# Substitutions in an antibody Fv directed at 4-hydroxybenzoyl-CoA thioesterase

An arginine met by acidic side chains from both antibody domains marks this site on 4-hydroxybenzoyl-CoA thioesterase from Pseudomonadota. It belongs to a set of strands that also present glutamates, further arginines and small uncharged residues, bordered by loops and the end of the chain. All structures and binding effects described here are computed predictions, not measurements.

Target sequence: MHFRMPQKVTFKYCDPAGMVFYPRYFEMINDAIEAMFDAVLGWPFEEIHKDRSVPTAAIEVRFDAPSRHGDLLHLDLTLMRIGRTSMALQSQAACAAETRFRAEQTLVCVGPDGRPEPWPDPVRDKVTKLLEGRP

Starting Fv: VH: QITLKESGPTLVKPTQTLTLTCTVSGFSLTEYSVHWIRQPPGKALEWLGVIRFYGIKYYNAAFMSRLTITKDNSKNQVVLTMNNMDPVDTATYYCARSEGVAQPLDYWGQGTLVTVSS VL: DIQMTQSPSSLSASVGDRVTITCKASQDILIFLAWYQQKPGKAPKLLIYDADDRETGVPDRFSGSGYGTDFTFTISSLQPEDIATYFCQQYLFIPYTFGQGTKLEIK

Modelled complex:
């Protein structure tokens, strides 16, 4: 795990029964990725969006157990691979020891025309260092 | 050293069930996905399916009715089961690893030839 | 399913020649195209991923290019050990699909 973000389940994430409505998990995942880009990679989304973007090309999620209003989640992000223009990562949310969801996704760095562009060297260097020792 | 190795019978009679085991080493099945691919003699590779790190499976629709993929994370094994084998299913069967969704097959096993004949 | 159409199906060239193989996808697959080398009796080996990114340990004479539906694989100076069949493969959509292969021979 390379980044952990605490996430309280507030009312805005919930359906009328007090359970997280599943699209809200995607907002949590995206918020965690934005926080990781800022805190770990040194390239906050507000700088990225001046002249490019980092869209998700593919994402898959398994919802293991429901979350409820008031739960304290931890979202763990793990970097899996970096290519010239792509990045693979996994995310997992847990409440205490119980897994709530697991996901994997691939991001692509794209320019203003939507075409792939290389990651900036400082970002690549940081991800490469984090990936040292992975099989 | 990352390795994948296919094992199981090399000869199967028509209508029988094929069971192949992929044994992996050097990485965890709790973090990586394993795919099954086959190659009939002299023909193109055919993707059969995948089991994701979190246990979800996706199958090629062409084989879906007779194909099952399971795994045992603690034994480092991924198992392919294919029912009702036919001589057209004669192929070399491979297991291969991927690092996530929309990621290539970076490590392959050596493959095992399975012949289906009476 | 996404069809991958590879050209040519076979090719003879001399050592030192530049070799080009093309691959066309029936739908937009962005960058998610790999090239594999398969020698007789062996498993495929990943050479290029994400259309143009060389896998670790792959010699720099191997390269790829393309985006969307049209992709190209190039060997800049053919070596004797490059005798193999080469396959493209898309990995954006399930099922993953492969080109039919290009058998490369040395004259």
């Amino acid at each position: 795990m390379h980044f952990r973000m605490p996430q309280k389940v507030t009312f805005k994430y919930c359906d009328p029964a007090g359970m997280v409505f599943y699209p809200r998990y995607f907002e949590m995942i995206n918020d965690a990725i934005e926080a990781m880009f800022d805190a770990v990679l040194g390239w906050p989304f507000e700088e990225i969006h001046k002249d490019r973007s980092v869209p998700t090309a593919a994402i898959e999620v398994r919802f293991d157990a429901p979350s409820r209003h008031g739960d304290l989640l931890h979202l763990d992000l793990t970097l899996m691979r970096i290519g010239r223009t792509s990045m693979a990562l996994q995310s997992q949310a847990a409440c205490a020891a119980e897994t709530r969801f697991r996901a994997e996704q691939t991001l692509v760095c794209v320019g203003p025309d939507g075409r792939p562009e290389p990651w900036p060297d400082p970002v690549r260097d940081k991800v490469t260092k984090l990936l040292e020792g992975r099989p | 050293q990352i390795t994948l190795k296919e094992s199981g019978p090399t000869l199967v009679k028509p209508t029988q069930t094929l069971t192949l085991t992929c044994t992996v080493s050097g990485f965890s099945l709790t973090e990586y996905s394993v795919h099954w691919i086959r190659q009939p003699p002299g023909k193109a590779l055919e993707w059969l399916g995948v089991i994701r790190f979190y246990g979800i499976k996706y199958y090629n629709a062409a084989f879906m009715s007779r194909l099952t993929i399971t795994k045992d994370n603690s034994k480092n094994q991924v198992v392919l089961t294919m029912n009702n084998m036919d001589p057209v299913d004669t192929a070399t069967y491979y297991c291969a690893r991927s690092e996530g969704v929309a990621q290539p097959l970076d490590y392959w096993g050596q493959g095992t030839l399975v012949t289906v004949s009476s | 399913d996404i069809q991958m159409t590879q050209s040519p199906s076979s090719l003879s060239a001399s050592v030192g020649d530049r070799v080009t193989i093309t691959c066309k996808a029936s739908q937009d697959i962005l960058i998610f195209l790999a090239w594999y080398q398969q020698k007789p009796g062996k498993a495929p080996k990943l050479l290029i991923y994400d259309a143009d990114d060389r896998e670790t340990g792959v010699p720099d004479r191997f390269s790829g290019s393309g985006y969307g539906t049209d992709f190209t694989f190039t060997i800049s100076s053919l070596q004797p050990e490059d005798i193999a069949t080469y396959f493209c493969q898309q990995y954006l959509f399930i099922p993953y699909t492969f080109g039919q292969g290009t058998k490369l021979e040395i004259k």

Binder residues are labelled VH or VL, and all others belong to the target. Numbering runs sequentially along each chain and follows no antibody scheme. Each variant is made from the parent sequence, meaning the best design so far, and compared with it.

1. Grafting VH p.Val101Lys onto the parent sequence is predicted to loosen its grip on the target greatly. In CDR-H3, the valine rests against target Ala58, Glu60, Glu104 and Gln105, and its backbone hydrogen-bonds to Thr106. Lysine keeps that bond, adds a backbone bond to Glu104 and touches Ile59, but gives up Glu60 and Gln105. It forms no salt bridge despite the nearby glutamates, so the likely cost is that of putting a long, charged side chain where a compact, branched one fits. Valine stays.

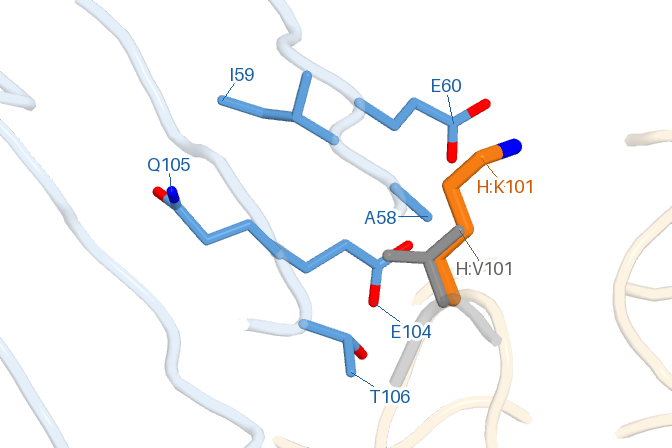
VH p.Val101Lys, with the old side chain in gray, the new one in orange and target residues, including Ala58, Glu60, Glu104 and Thr106, in blue. Here and below, any dashes link polar atoms that lie close in one sampled model; some don't hold up in repeat predictions, and the text doesn't count them.

2. Once VH p.Tyr54Arg is in place, the Fv is expected to bind far more loosely. This CDR-H2 tyrosine hydrogen-bonds to target Glu60, lies against Arg62, Arg102 and Glu104, and bonds to Arg62 through its backbone. Arginine gains salt bridges to Glu60 and Glu104 but loses the contacts with Arg62. That loss, together with a positive charge placed beside the target's own arginines, probably outweighs the new ion pairs. The parent sequence is unchanged.

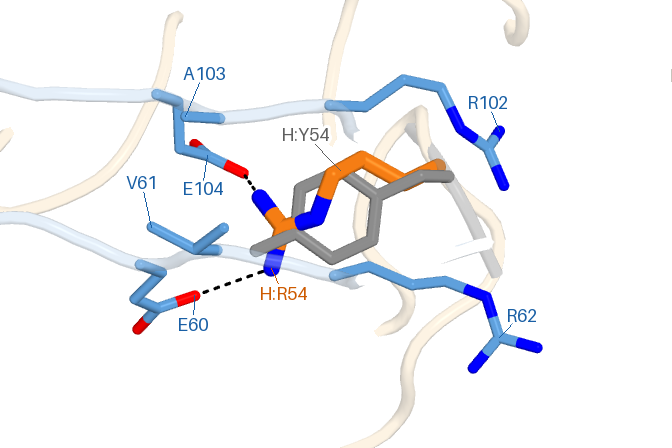
VH p.Tyr54Arg beside target Glu60, Arg62, Arg102 and Glu104.

3. The interaction made by the VH p.Gly100His variant is computed to be much weaker than that of the parent sequence. The CDR-H3 glycine only grazes target Glu104. The variant cannot be placed reliably on the target, so no new contacts can be read. A ring may simply lack room here, or the loop may need a backbone shape that favors glycine, which is retained.

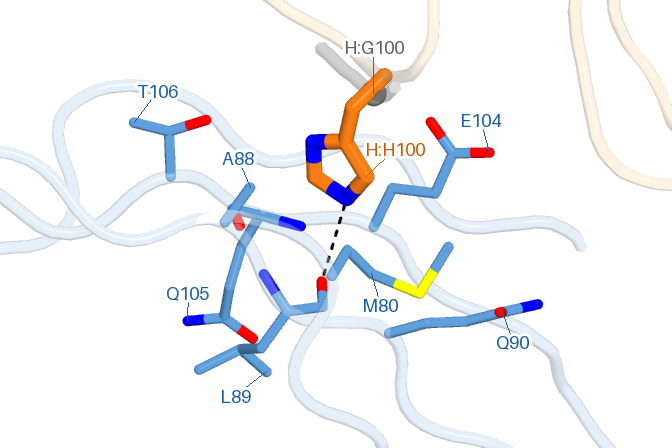
VH p.Gly100His with target residues including Met80, Ala88, Gln90, Glu104 and Thr106.

4. Modelling VH p.Tyr54Asn suggests better binding to the target. Asparagine gives up the tyrosine's hydrogen bond to target Glu60 and its contact with Glu104, yet still lies against Arg62 and Arg102 and keeps the backbone bond to Arg62. It also hydrogen-bonds to the backbone of Arg102 and engages that residue through its own backbone. A short, neutral amide seems well suited to pairing with a strand without bringing charge near the arginines. VH Asn54 enters the parent sequence.

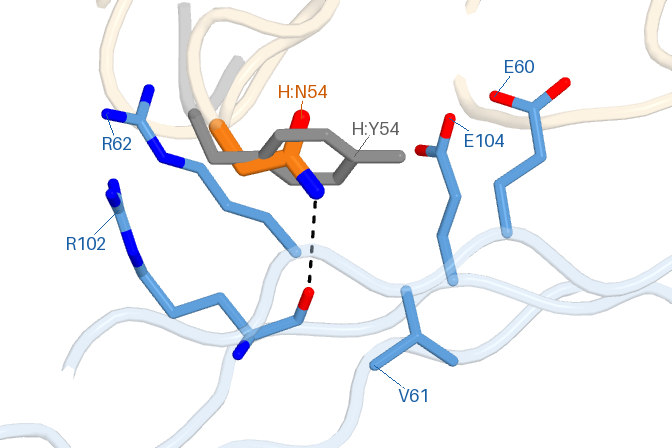
VH p.Tyr54Asn among target Glu60, Val61, Arg62, Arg102 and Glu104.

5. Grafting VH p.Gly26Leu onto the parent sequence leaves its predicted grip about the same. Glycine and leucine alike make only glancing contact with target Pro135 from this CDR-H1 position. A hydrophobic side chain generally helps when it has a surface to cover, and this one appears to find little. The substitution is not carried forward.

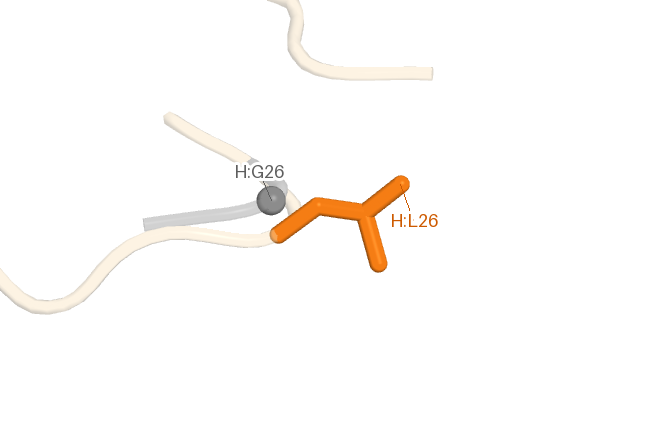
VH p.Gly26Leu, with no target residue near enough to be drawn.

6. Once VH p.Gly100Tyr is introduced, the modelled Fv binds far more loosely. Where glycine just brushes target Glu104, tyrosine yields no trustworthy bound arrangement. Histidine and tyrosine differ in chemistry but fare alike, which points to bulk or lost backbone freedom as the shared problem. Glycine remains.

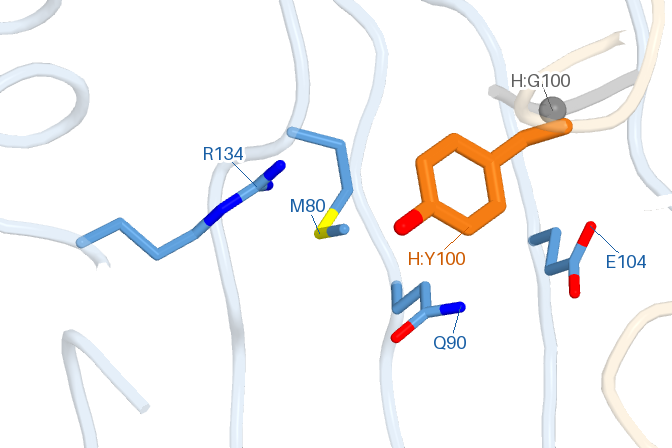
VH p.Gly100Tyr with target Met80, Gln90, Glu104 and Arg134.

7. The interaction made by the VL p.Asp53Gln variant is predicted to lose strength against the parent sequence. In CDR-L2, the aspartate sits against target Arg84 and hydrogen-bonds to its backbone. Glutamine preserves the bond but not the packing. It also removes a negative charge near the arginine, which may matter even though the salt bridge there is made by neighboring VL Asp52. Aspartate is kept.

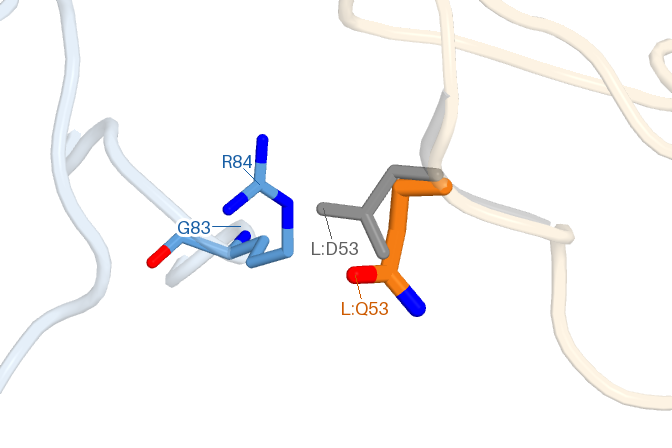
VL p.Asp53Gln next to target Gly83 and Arg84.

8. Modelling VH p.Tyr58His suggests tighter binding. The CDR-H2 tyrosine leans on target Glu60 without bonding to it, whereas histidine keeps the contact and adds a hydrogen bond. The smaller ring plausibly sets a nitrogen donor at a better distance from the carboxylate. VH His58 joins VH Asn54 in the parent sequence.

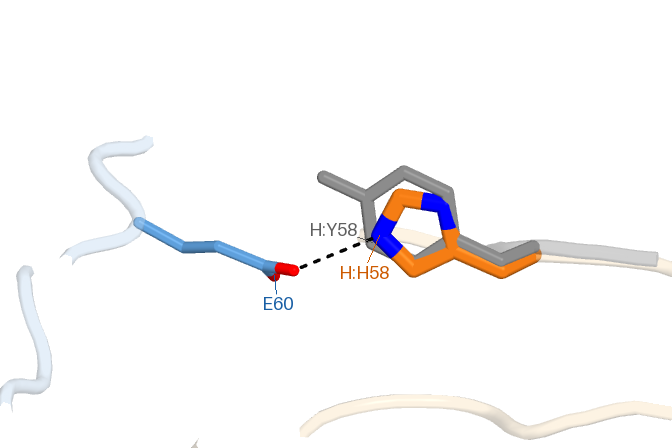
VH p.Tyr58His beside target Glu60.

9. Grafting VH p.Ser33His onto the parent sequence loosens its computed grip. The CDR-H1 serine scarcely reaches target Glu104. Histidine hydrogen-bonds to it, and the backbone of VH Val101 gains a bond to the same residue. These contacts do not explain the decline, although crowding or the cost of stripping water from polar groups could contribute. Serine stays.

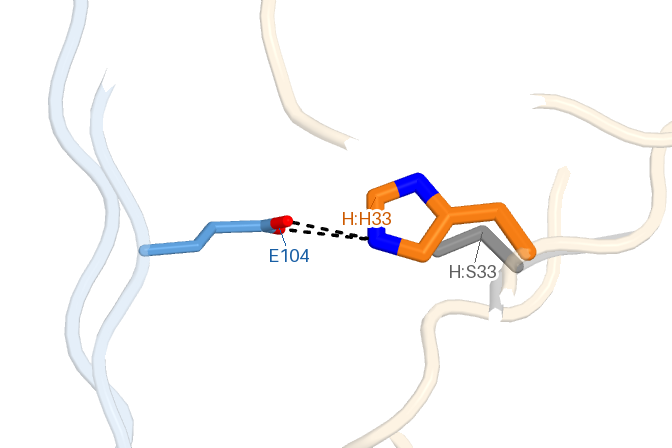
VH p.Ser33His beside target Glu104.

10. Once VH p.Glu31Ser is made, the Fv is expected to bind more loosely. The backbone at this CDR-H1 position still bonds to target Gln90, but the short, neutral serine cannot replace the salt bridge to Arg134. Next door, target Pro135 loses its packing with VH Ile2 and VH Phe27 and its backbone hydrogen bond with VH Tyr32. The ion pair thus appears to hold the target's tail against the antibody, and glutamate is retained.

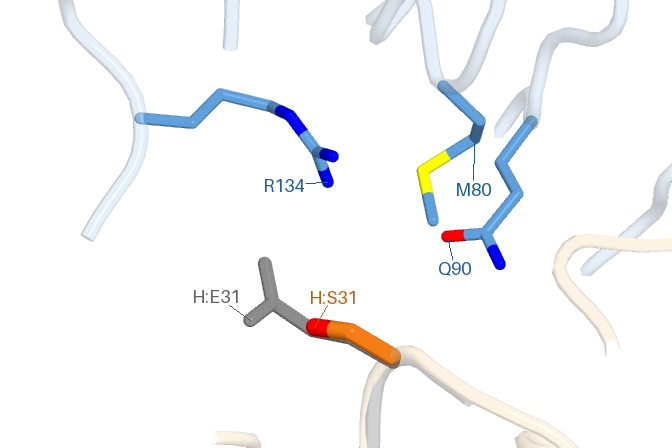
VH p.Glu31Ser with target Met80, Gln90 and Arg134.

11. The interaction made by the VH p.Arg52His variant is predicted to be weaker than that of the parent sequence. From CDR-H2, arginine forms salt bridges with target Glu60 and Glu104. Histidine hydrogen-bonds to both and rests against Glu104, while elsewhere VL Tyr49 loses touch with target Gly83. A mostly neutral ring is probably a poorer partner for adjacent carboxylates than a positive guanidinium group. Arginine remains.

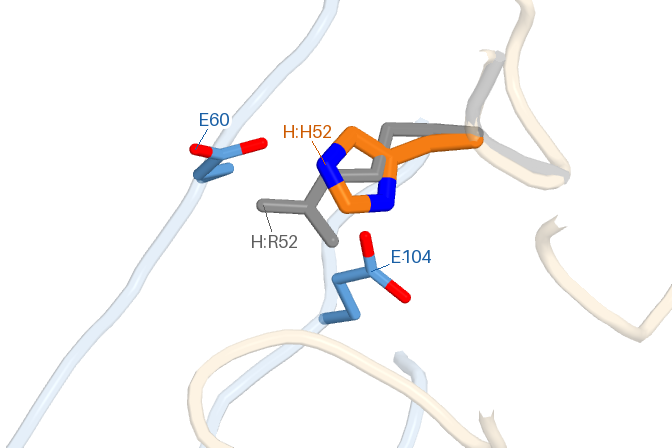
VH p.Arg52His with target Glu60 and Glu104.

12. Modelling VH p.Asn54Tyr, which restores the starting residue now that VH His58 is present, suggests poorer binding. Tyrosine recovers its contacts with target Glu60 and Glu104, and VH Val101 adds a backbone bond to Glu104. However, the hydrogen bonds with target Arg102 disappear, and VH Phe53 no longer touches target Ala103. As in variant 4, pairing with Arg102 seems to be worth more than reaching the glutamates. Asparagine is kept.

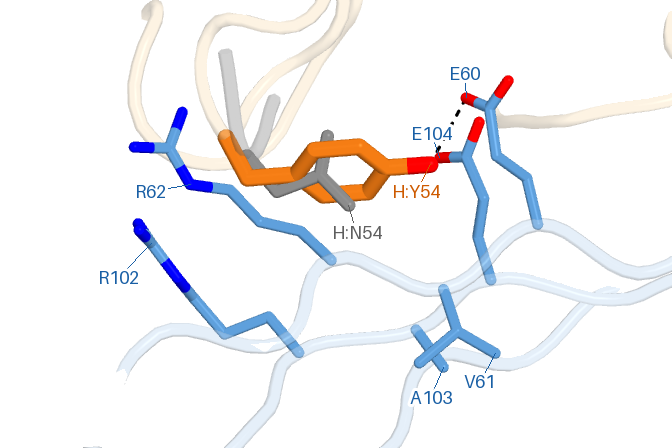
VH p.Asn54Tyr among target residues including Glu60, Arg62, Arg102, Ala103 and Glu104.

13. Grafting VH p.Glu99Ala onto the parent sequence improves its predicted grip. The CDR-H3 glutamate both lies against target Arg81 and forms a salt bridge with it, and alanine keeps only the packing. The contacts alone do not account for the gain. Because VH Asp106 and VL Glu55 already pair with Arg81, another carboxylate may cost more in repulsion and lost hydration than it returns. VH Ala99 enters the parent sequence.

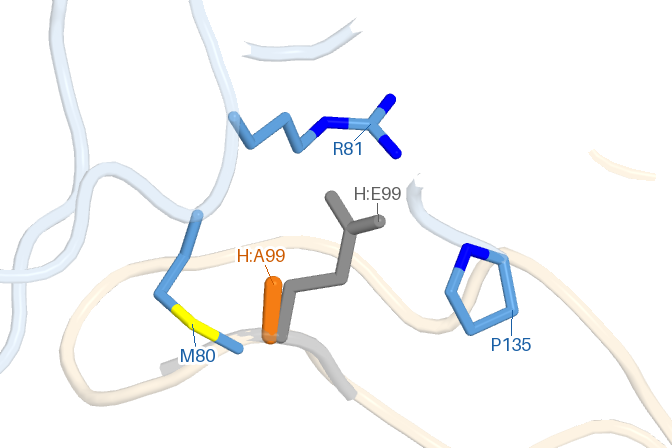
VH p.Glu99Ala with target Met80, Arg81 and Pro135.

14. Once VH p.Ala99Phe is in place, the modelled Fv binds about as before. Phenylalanine keeps the contact with target Arg81 and extends to Met80, and VH Val101 gains a backbone bond to target Glu104. Meanwhile, VH Asp106 loses its salt bridge to Arg81, so gains and losses may cancel. Alanine stays.

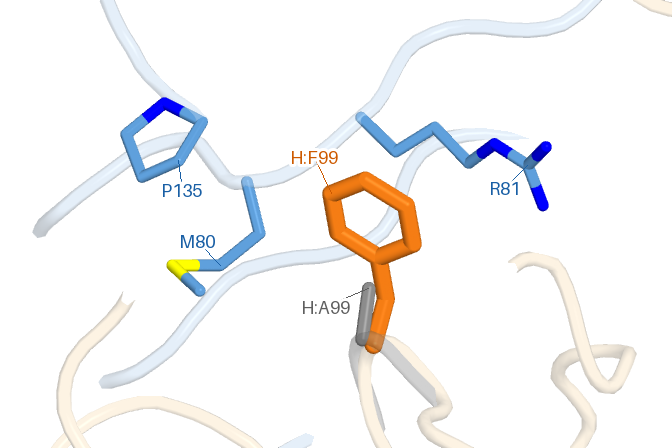
VH p.Ala99Phe with target Met80, Arg81 and Pro135.

The best design overall carries VH p.Tyr54Asn, p.Tyr58His and p.Glu99Ala, with VL unchanged. It is predicted to bind far better than the starting Fv, and its interface is modelled with confidence.

Final Fv: VH: QITLKESGPTLVKPTQTLTLTCTVSGFSLTEYSVHWIRQPPGKALEWLGVIRFNGIKHYNAAFMSRLTITKDNSKNQVVLTMNNMDPVDTATYYCARSAGVAQPLDYWGQGTLVTVSS VL: DIQMTQSPSSLSASVGDRVTITCKASQDILIFLAWYQQKPGKAPKLLIYDADDRETGVPDRFSGSGYGTDFTFTISSLQPEDIATYFCQQYLFIPYTFGQGTKLEIK

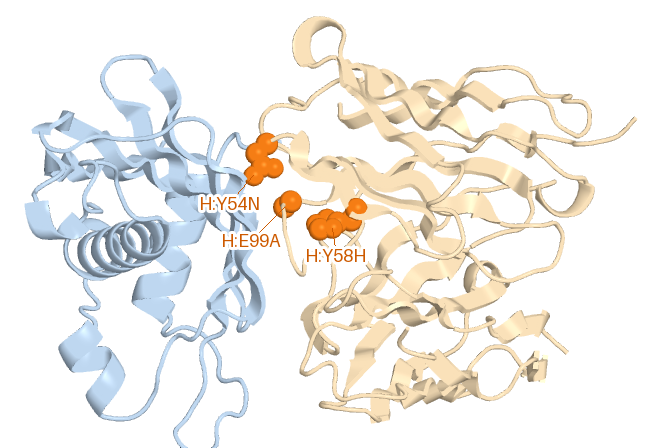
The whole final complex, with the target in pale blue, the binder in pale orange and the side chains that differ from the start as orange spheres.

Along the target's strands, the predictions favor a compact CDR-H3, with glycine at VH 100 and valine at VH 101. In CDR-H2 they favor a positive arginine at VH 52 for target Glu60 and Glu104, a histidine donor at VH 58 for Glu60, and a short, neutral amide at VH 54 for Arg102. An uncharged residue is preferred at VH 99, where alanine suffices and target Arg81 has other acidic partners.

At the loops, the predictions favor acidic side chains: VH Glu31 for target Arg134 and VL Asp53 for target Arg84. VH Tyr32, VH Phe53, VL Ile31 and VL Phe32 supply further packing, though their contributions are untested. The choices to avoid, on the same computed evidence, are large rings at VH 100, lysine at VH 101, arginine at VH 54 and histidine at VH 33 or VH 52, even where they offer a new hydrogen bond or salt bridge.